# Nanobody substitutions against a KANL3/Tex30 alpha/beta hydrolase-like protein

The target was a KANL3/Tex30 alpha/beta hydrolase-like domain-containing protein.

Target sequence: MLAAGEAGLVDGLLLLSYPLHPPGRPSELRTAHLPKLTAPTVFAHGSRDPFGSLEEIEAARTLIAAPTSLVAVRGAGHDLFRVPRRAGADVAAEIVAAFLGLVG

Starting nanobody, numbered sequentially along the chain: QVQLQESGGGLVQAGGSLRLSCAASGRTDSIIAMGWFRQAPGKEREFVATIDWYTNSTYYTDSVKGRFTISRDNAKNTVYLQMNSLKPDDTAVYYCAAIVETEEHGGIYILRLYWGQGTQVTVSS

Co-folded model of the target and the binder:
């Protein structure tokens, strides 16, 4: 219920390593609730994430009617959600800058 | 939940300096960044500078690089904007902003943006 119930009550969303589909099953997309999001949304996603390629994330984020941005993290897998601040100072700063650019 | 109190605005001649301050109070434990925006008459609010609360990484819009410095007081939830070499084009209301992050689920975070009341900076020729 996160996206549908809270979209009107928040200024933005940060999706770290969004699990777009199961590994090895790219046609099983978890996109049904994306069109219901109304808040600016930043994706931060690793280029080696088996839950979705950067190209698949780019396509999926077009389903969100609100402004979106993608912070691509070269060489990262499906592990950004565990330690977002420890992914590196540059990634943290890029996420903040992306969000402020969407809401500014 | 978060209140921002700005100070330090005023009237200054071109080439002069001002230092803006912004103190955060309330539920501040989830602040992840603070920064400054500005809005000139008849224009959209624009980003000026930000500082990430955990890494202390800073980012500036191009028009202020080398002239403005954002900094924070590590002991307080306070951010500063040192504005040097001011130009008439810097005239605007300056707004402090804070970003608060809360985790909903692993990897999904809700962001909230809080604004101060604004402080007027006027740079005369």
């Amino acid at each position: 219920m996160l996206a549908a119930g809270e979209a009107g009550l928040v200024d933005g969303l940060l999706l770290l390593s969004y699990p777009l589909h199961p590994p090895g099953r790219p046609s099983e997309l978890r996109t049904a609730h994306l069109p219901k999001l109304t808040a600016p949304t930043v994706f931060a996603h690793g280029s080696r994430d088996p839950f979705g390629s950067l190209e698949e994330i780019e396509a999926a984020r077009t389903l969100i009617a609100a402004p979106t941005s993608l912070v691509a993290v070269r060489g990262a897998g499906h592990d950004l959600f565990r330690v977002p601040r420890r992914a590196g100072a540059d990634v943290a700063a890029e996420i903040v800058a992306a969000f402020l650019g969407l809401v500014g | 939940q978060v209140q921002l109190q700005e100070s330090g605005g005023g009237l200054v001649q071109a080439g002069g300096s001002l230092r803006l301050s912004c103190a955060a109070s309330g539920r501040t434990d989830s602040i992840i960044a603070m920064g400054w925006f500005r809005q000139a008459p008849g224009k959209e609010r624009e980003f000026v500078a930000t500082i990430d609360w955990y890494t202390n990484s800073t980012y500036y819009t191009d028009s202020v690089k080398g002239r403005f410095t954002i900094s924070r007081d590590n002991a307080k939830n306070t951010v500063y904007l040192q504005m040097n070499s001011l130009k008439p084009d810097d005239t605007a209301v300056y707004y402090c902003a804070a970003i608060v992050e809360t985790e909903e689920h692993g990897g999904i975070y809700i962001l909230r943006l809080y604004w101060g009341q604004g402080t007027q900076v006027t740079v005369s020729s």

All structures and effects described here were predicted by computer, not measured.

## Round 1: Y109F + I110L

Y109F + I110L scored above the starting design and was carried forward. In CDR3, Phe109 kept the tyrosine's backbone hydrogen bond to target Leu14 and its packing against Leu14 and Leu16, so the hydroxyl looked dispensable. Ile110 had rested on target Val10, while Leu110 also reached Ala4 and Leu13. Binder Arg112 gained a salt bridge to target Asp11.

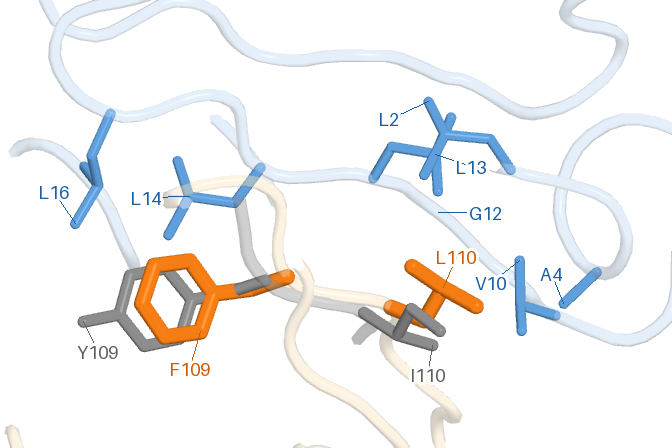
Y109F + I110L near target Val10, Leu13, Leu14 and Leu16, with old side chains gray, new ones orange and target residues blue. Throughout, dashed lines are the polar contacts of just the one model drawn; the text follows the consensus of the predictions, so the two can differ.

## Round 2: I99L + I108L + L111E

The predicted effect of I99L + I108L + L111E was strongly negative, and the nanobody could not be placed reliably. All three CDR3 positions had made nonpolar contacts: Ile99 with target Phe99 and Leu100, Ile108 with Leu2, Leu15 and Tyr18, and Leu111 with Gly12 and Phe99. Burying a glutamate there was a plausible cost, though it was not tested alone.

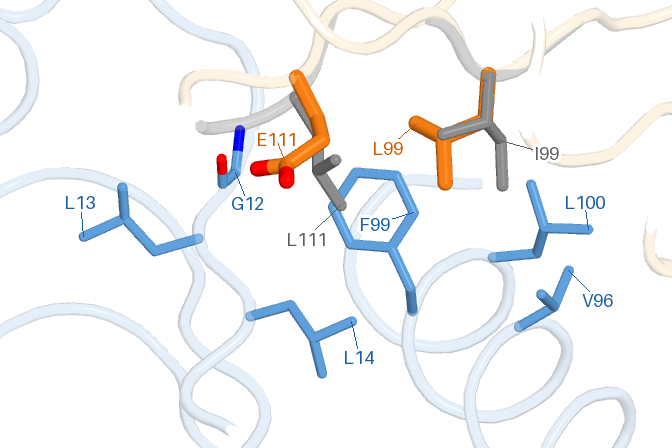
L111E + I99L laid onto the earlier pose, near target Gly12, Phe99 and Leu100.

## Round 3: I108L + R112L

I108L + R112L came out far behind in the prediction, again without a dependable binding mode. Leucine at 112 could not form the salt bridge to target Asp11, and the changed branching at 108 may have fitted poorly against target Leu2, Leu15 and Tyr18.

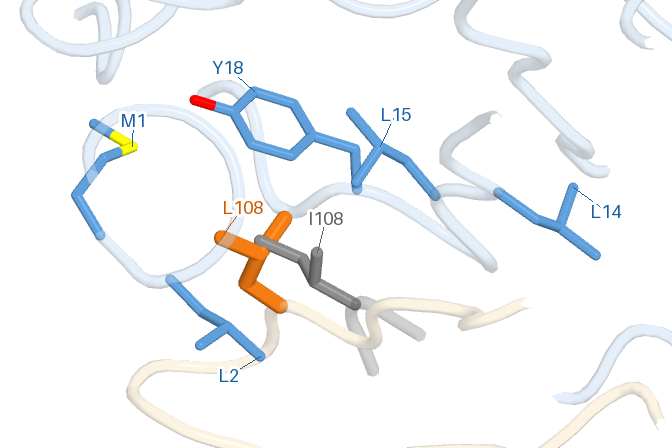
I108L near target Leu2, Leu15 and Tyr18.

## Round 4: D52I + T55S

D52I + T55S was predicted to be advantageous and joined the best design so far. In CDR2, Asp52 had lain against target Ala92, whereas Ile52 covered Ala92, Ala93 and Val96, a helical surface that probably suited a hydrocarbon better than a carboxylate. Ser55, like the threonine, only grazed target Ala89. Binder Ser57 traded its hydrogen bond to the target Ala93 backbone for one to Asp90.

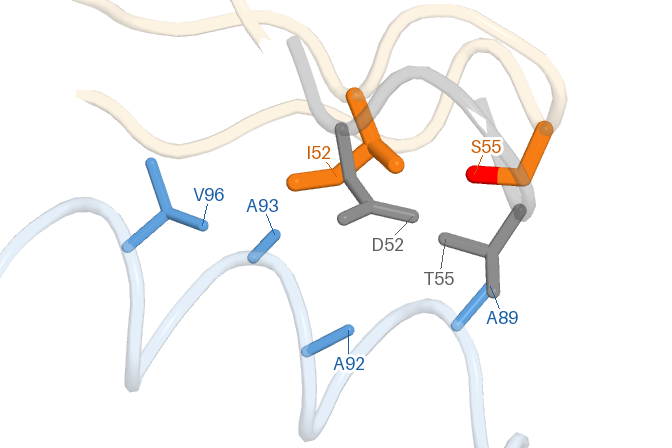
D52I + T55S near target Ala89, Ala92, Ala93 and Val96.

## Round 5: G107R + F109M + L110F + L111D

G107R + F109M + L110F + L111D scored far below the best design so far and yielded no trustworthy complex. This CDR3 stretch had paired with the target like an extra strand, through backbone hydrogen bonds to Leu16, Leu14, Gly12 and Asp11. Aspartate in place of Leu111, beside target Leu14 and Phe99, was one suspect among the four.

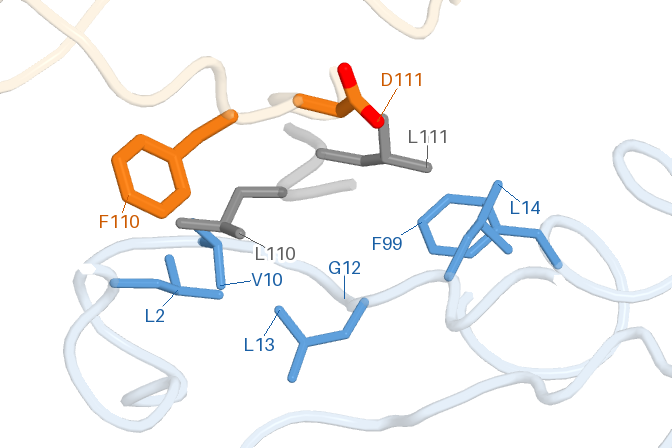
L111D + L110F laid onto the earlier pose, near target Val10, Leu14 and Phe99.

## Round 6: G107N + R112T

G107N + R112T was predicted to be very damaging. Asn107 kept the glycine's backbone pairing with target Leu16, added a hydrogen bond to that backbone, and lay against Ser17 and Pro19. Thr112, however, gave up the salt bridge to target Asp11 and the packing against Leu9 and Val10. Binder Glu103 also came near the like-charged target Glu6. These costs may have outweighed the gains.

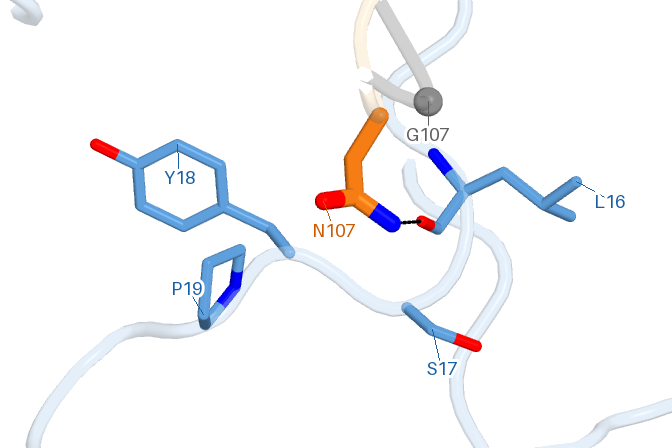
G107N near target Leu16, Ser17 and Pro19.

## Round 7: E101M + G107N + R112T

E101M + G107N + R112T came out ahead in the prediction, and all three were kept. Only E101M separated this variant from the previous one, so it made the difference in this setting. Its contacts explained little: CDR3 Glu101 had no steady partner, and Met101 merely brushed target Leu14. Removing a charge near that nonpolar strand may have helped. The pose shifted, Asn107 gained a hydrogen bond to the target Ser17 backbone, and binder Ile32 met target Val96.

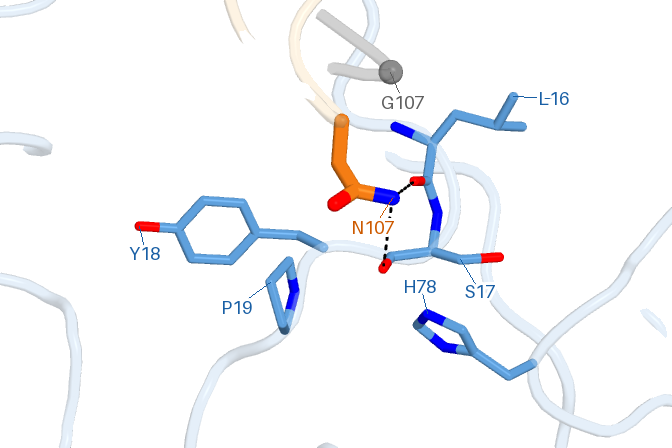
G107N near target Leu16, Ser17, Pro19 and His78.

## Round 8: H105T + I108G + L110S

For H105T + I108G + L110S, the predicted effect was negative. Thr105 still met target Met1, and Ser110 still met Val10. Gly108, though, lost the isoleucine's packing against target Met1 and Leu15. Thinner hydrophobic cover along CDR3 was the likely cost.

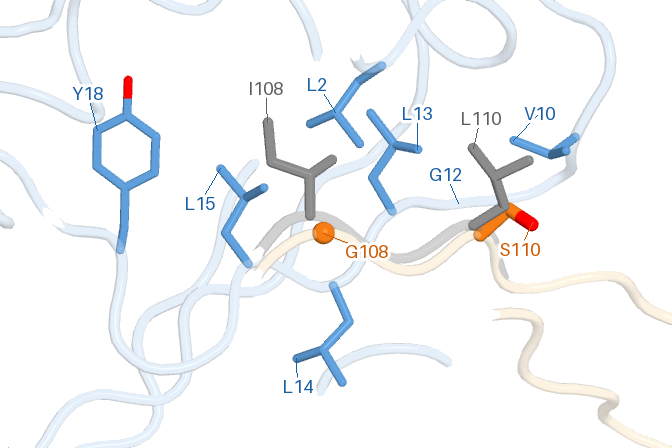
I108G + L110S near target Leu2, Val10 and Leu15.

## Round 9: N107F + F109G

N107F + F109G scored below the best design so far. Both positions kept their backbone pairing, which pointed to the side chains. Phe107 lay against target Tyr18 and Pro19 but could not make the asparagine's extra hydrogen bonds, and Gly109 left target Leu14 and Leu16 without the ring that had covered them.

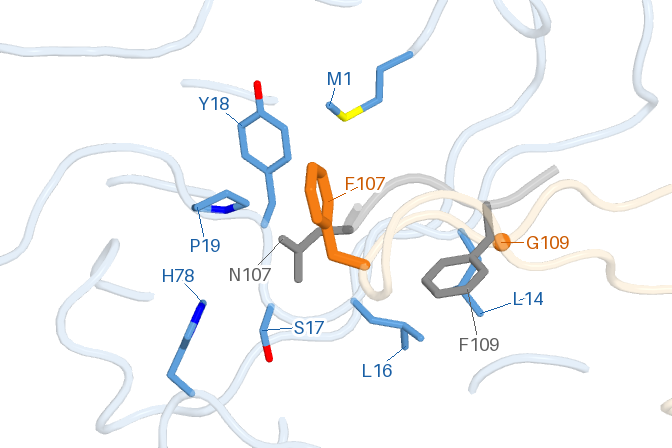
N107F + F109G near target Leu14, Leu16, Tyr18 and Pro19.

## Round 10: Y59R + N107K + L110I + L113G

Y59R + N107K + L110I + L113G fell far behind in the prediction, with no credible placement on the target. CDR2 Tyr59 had rested on target Ala93 and Leu110 on Val10, while Asn107 and Leu113 had held opposite ends of the paired CDR3 stretch, at target Leu16 and Asp11. Disturbing both ends may have loosened it.

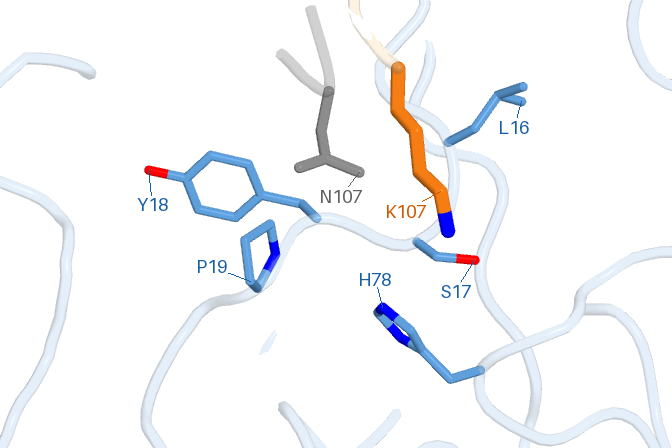
N107K near target Leu16, Ser17 and Pro19.

## Round 11: F109V + L110V + T112V

F109V + L110V + T112V was predicted to be damaging. Val109 still met target Leu14 and Leu16, Val110 still met Val10, and position 112 remained marginal. The shorter side chains at 109 and 110 perhaps filled their sites less well. Binder Asn107 also lost its hold on target Ser17.

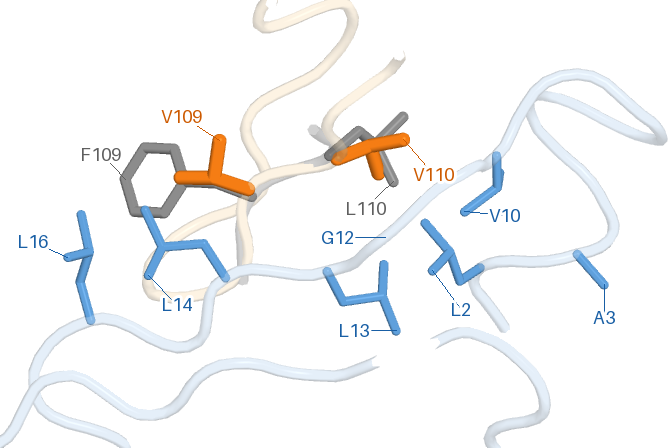
F109V + L110V near target Val10, Leu14 and Leu16.

## Round 12: Y54S + Y59V + I99V + E104L

The predicted effect of Y54S + Y59V + I99V + E104L was positive, and the set was adopted. In CDR3, Glu104 had only skimmed target Met1, whereas Leu104 settled against Leu2. Val99 kept target Phe99 but released Val96 and Leu100, while binder Leu113 reached Leu100 and Met101 closed onto Leu14. In CDR2, Ser54 stayed peripheral and Val59 lost the tyrosine's contact with target Ala93. Better nonpolar packing of CDR3 may have been responsible, but no substitution was isolated.

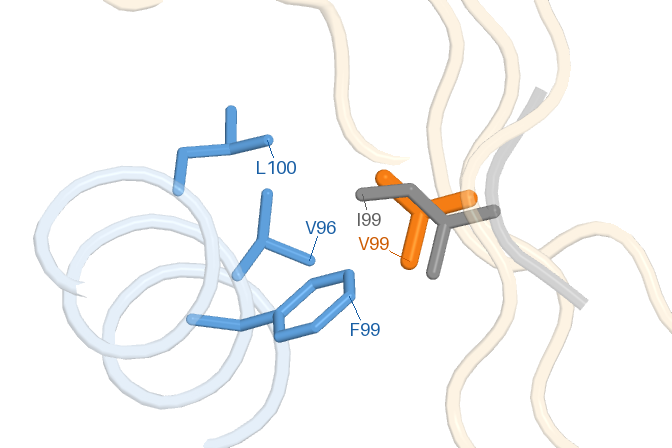
I99V near target Val96, Phe99 and Leu100.

## Round 13: A33I + L111W

A33I + L111W scored far below the best design so far, and the predicted binding mode became unreliable. CDR1 Ala33 had sat against target Val96, and Leu111 among Gly12, Leu13, Leu14 and Phe99. Both replacements were nonpolar but larger, suggesting crowding at one or both sites.

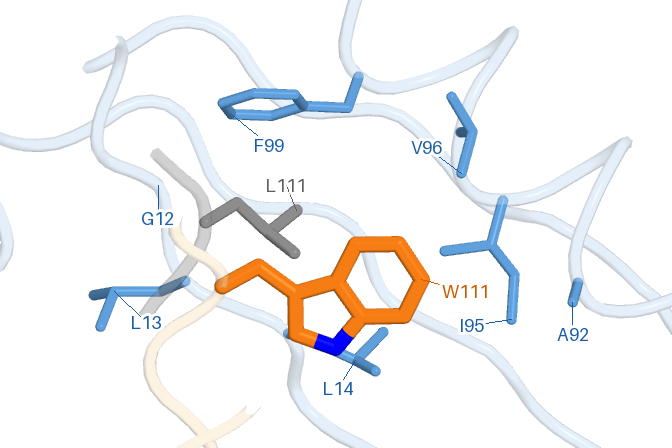
L111W near target Gly12, Leu13, Leu14 and Phe99.

## Round 14: I52V + S55N + T112I

I52V + S55N + T112I came out behind in the prediction. Val52 met the same target helix residues as the isoleucine, and Ile112 stayed marginal. Ser55 had by now formed a hydrogen bond to target Asp90, which Asn55 did not reproduce. That loss may have mattered, as may the lost contacts of binder Met101 with target Leu14 and of binder Leu113 with target Leu100.

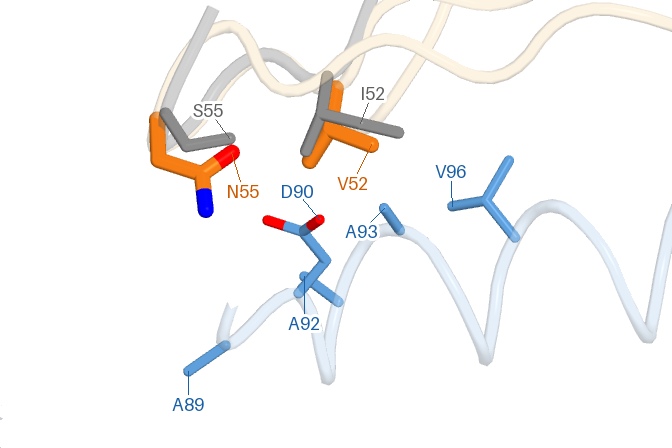
I52V + S55N near target Asp90, Ala92, Ala93 and Val96.

## Round 15: S57E + N107I

S57E + N107I had a negative predicted effect. Ser57 had been in slight contact with target Asp90, so Glu57 brought like charges together, and binder Ser55 lost its hydrogen bond there. Ile107 lay against target Leu16, Tyr18 and Pro19 but, like phenylalanine, lacked the asparagine's extra hydrogen bonds. Either change could have contributed.

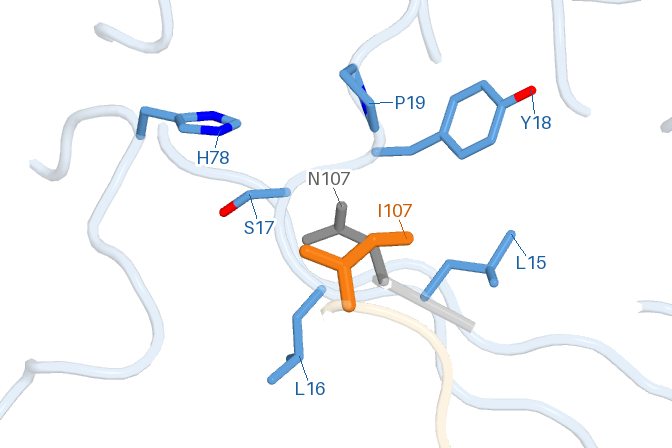
N107I near target Leu16, Tyr18 and Pro19.

## Round 16: S54Y + V99D

S54Y + V99D was predicted to be severely damaging. Tyr54 reached target Arg85, while Asp99 exchanged the valine's packing against target Phe99 for glancing contacts. Earlier leading designs had carried Tyr54, so a charge facing the hydrophobic helix was the likelier cause.

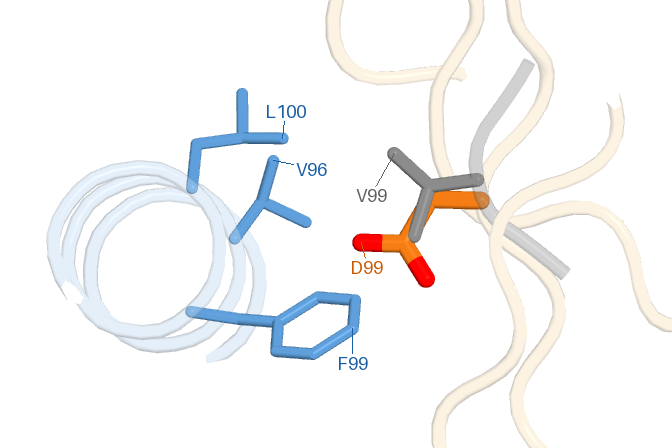
V99D near target Val96, Phe99 and Leu100.

## Round 17: I52D + V99L + N107S + L111F

I52D + V99L + N107S + L111F scored far below the best design so far. Asp52 lost target Ala92 and Val96 and sat near the like-charged Asp90. Ser107 kept only the backbone pairing with target Leu16. Leu99 added target Val96 and Phe111 retained the leucine's partners, so the contacts implicated positions 52 and 107 more clearly, without excluding strain from the larger side chains.

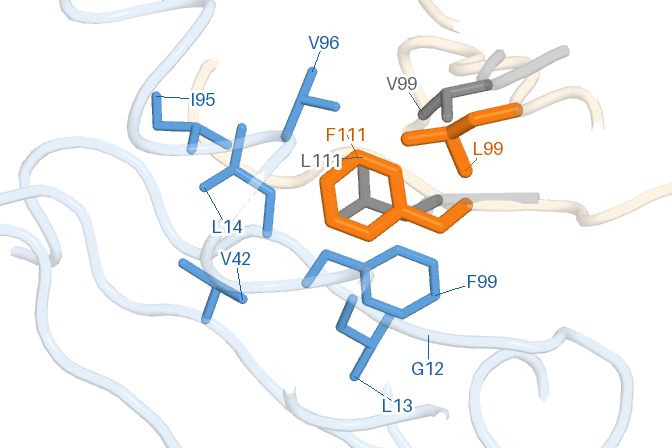
L111F + V99L near target Gly12, Leu14, Val96 and Phe99.

## The final design

The round 12 design was the best overall, scoring far above the start with a confidently predicted interface. It carried D52I + Y54S + T55S + Y59V + I99V + E101M + E104L + G107N + Y109F + I110L + R112T.

Final sequence: QVQLQESGGGLVQAGGSLRLSCAASGRTDSIIAMGWFRQAPGKEREFVATIIWSSNSTVYTDSVKGRFTISRDNAKNTVYLQMNSLKPDDTAVYYCAAVVMTELHGNIFLLTLYWGQGTQVTVSS

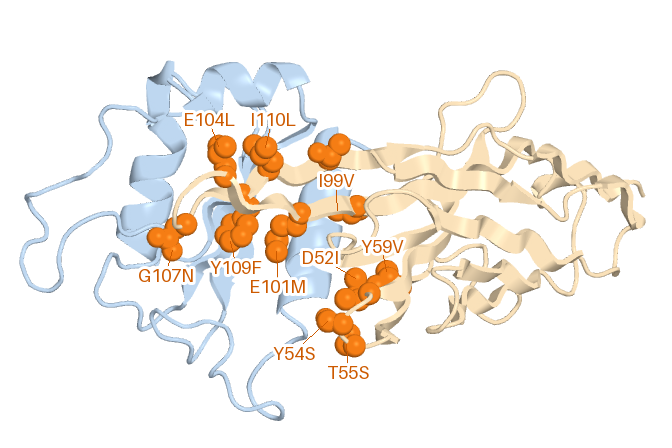
The final complex, with the target pale blue, the binder pale orange and side chains that differ from the start as orange spheres.

## What this target wants from a binder

The predictions favored a CDR3 that paired with the target backbone from Asp11 to Leu16, through binder positions 107, 109, 111 and 113. Along it, they preferred Asn107 for extra hydrogen bonds, Ile108 against target Leu15, Phe109 over Leu14 and Leu16, Leu110 on Val10, and Leu111 between the strand and target Phe99. Nonpolar Met101 and Leu104 met target Leu14 and Leu2.

The target helix from Ala92 to Leu100 was best matched by hydrophobic binder residues: Ile32, Ala33, framework Phe37, Ile52, Val99 and Leu113. At its edge, binder Ser55 supplied a hydrogen bond to target Asp90.

The predictions disfavored acidic residues at binder positions 52, 57, 99 and 111, added bulk at 33 and 111, shrinking 108 to 110, and replacing Asn107. Since substitutions always came in groups, these preferences remain inferences about individual positions.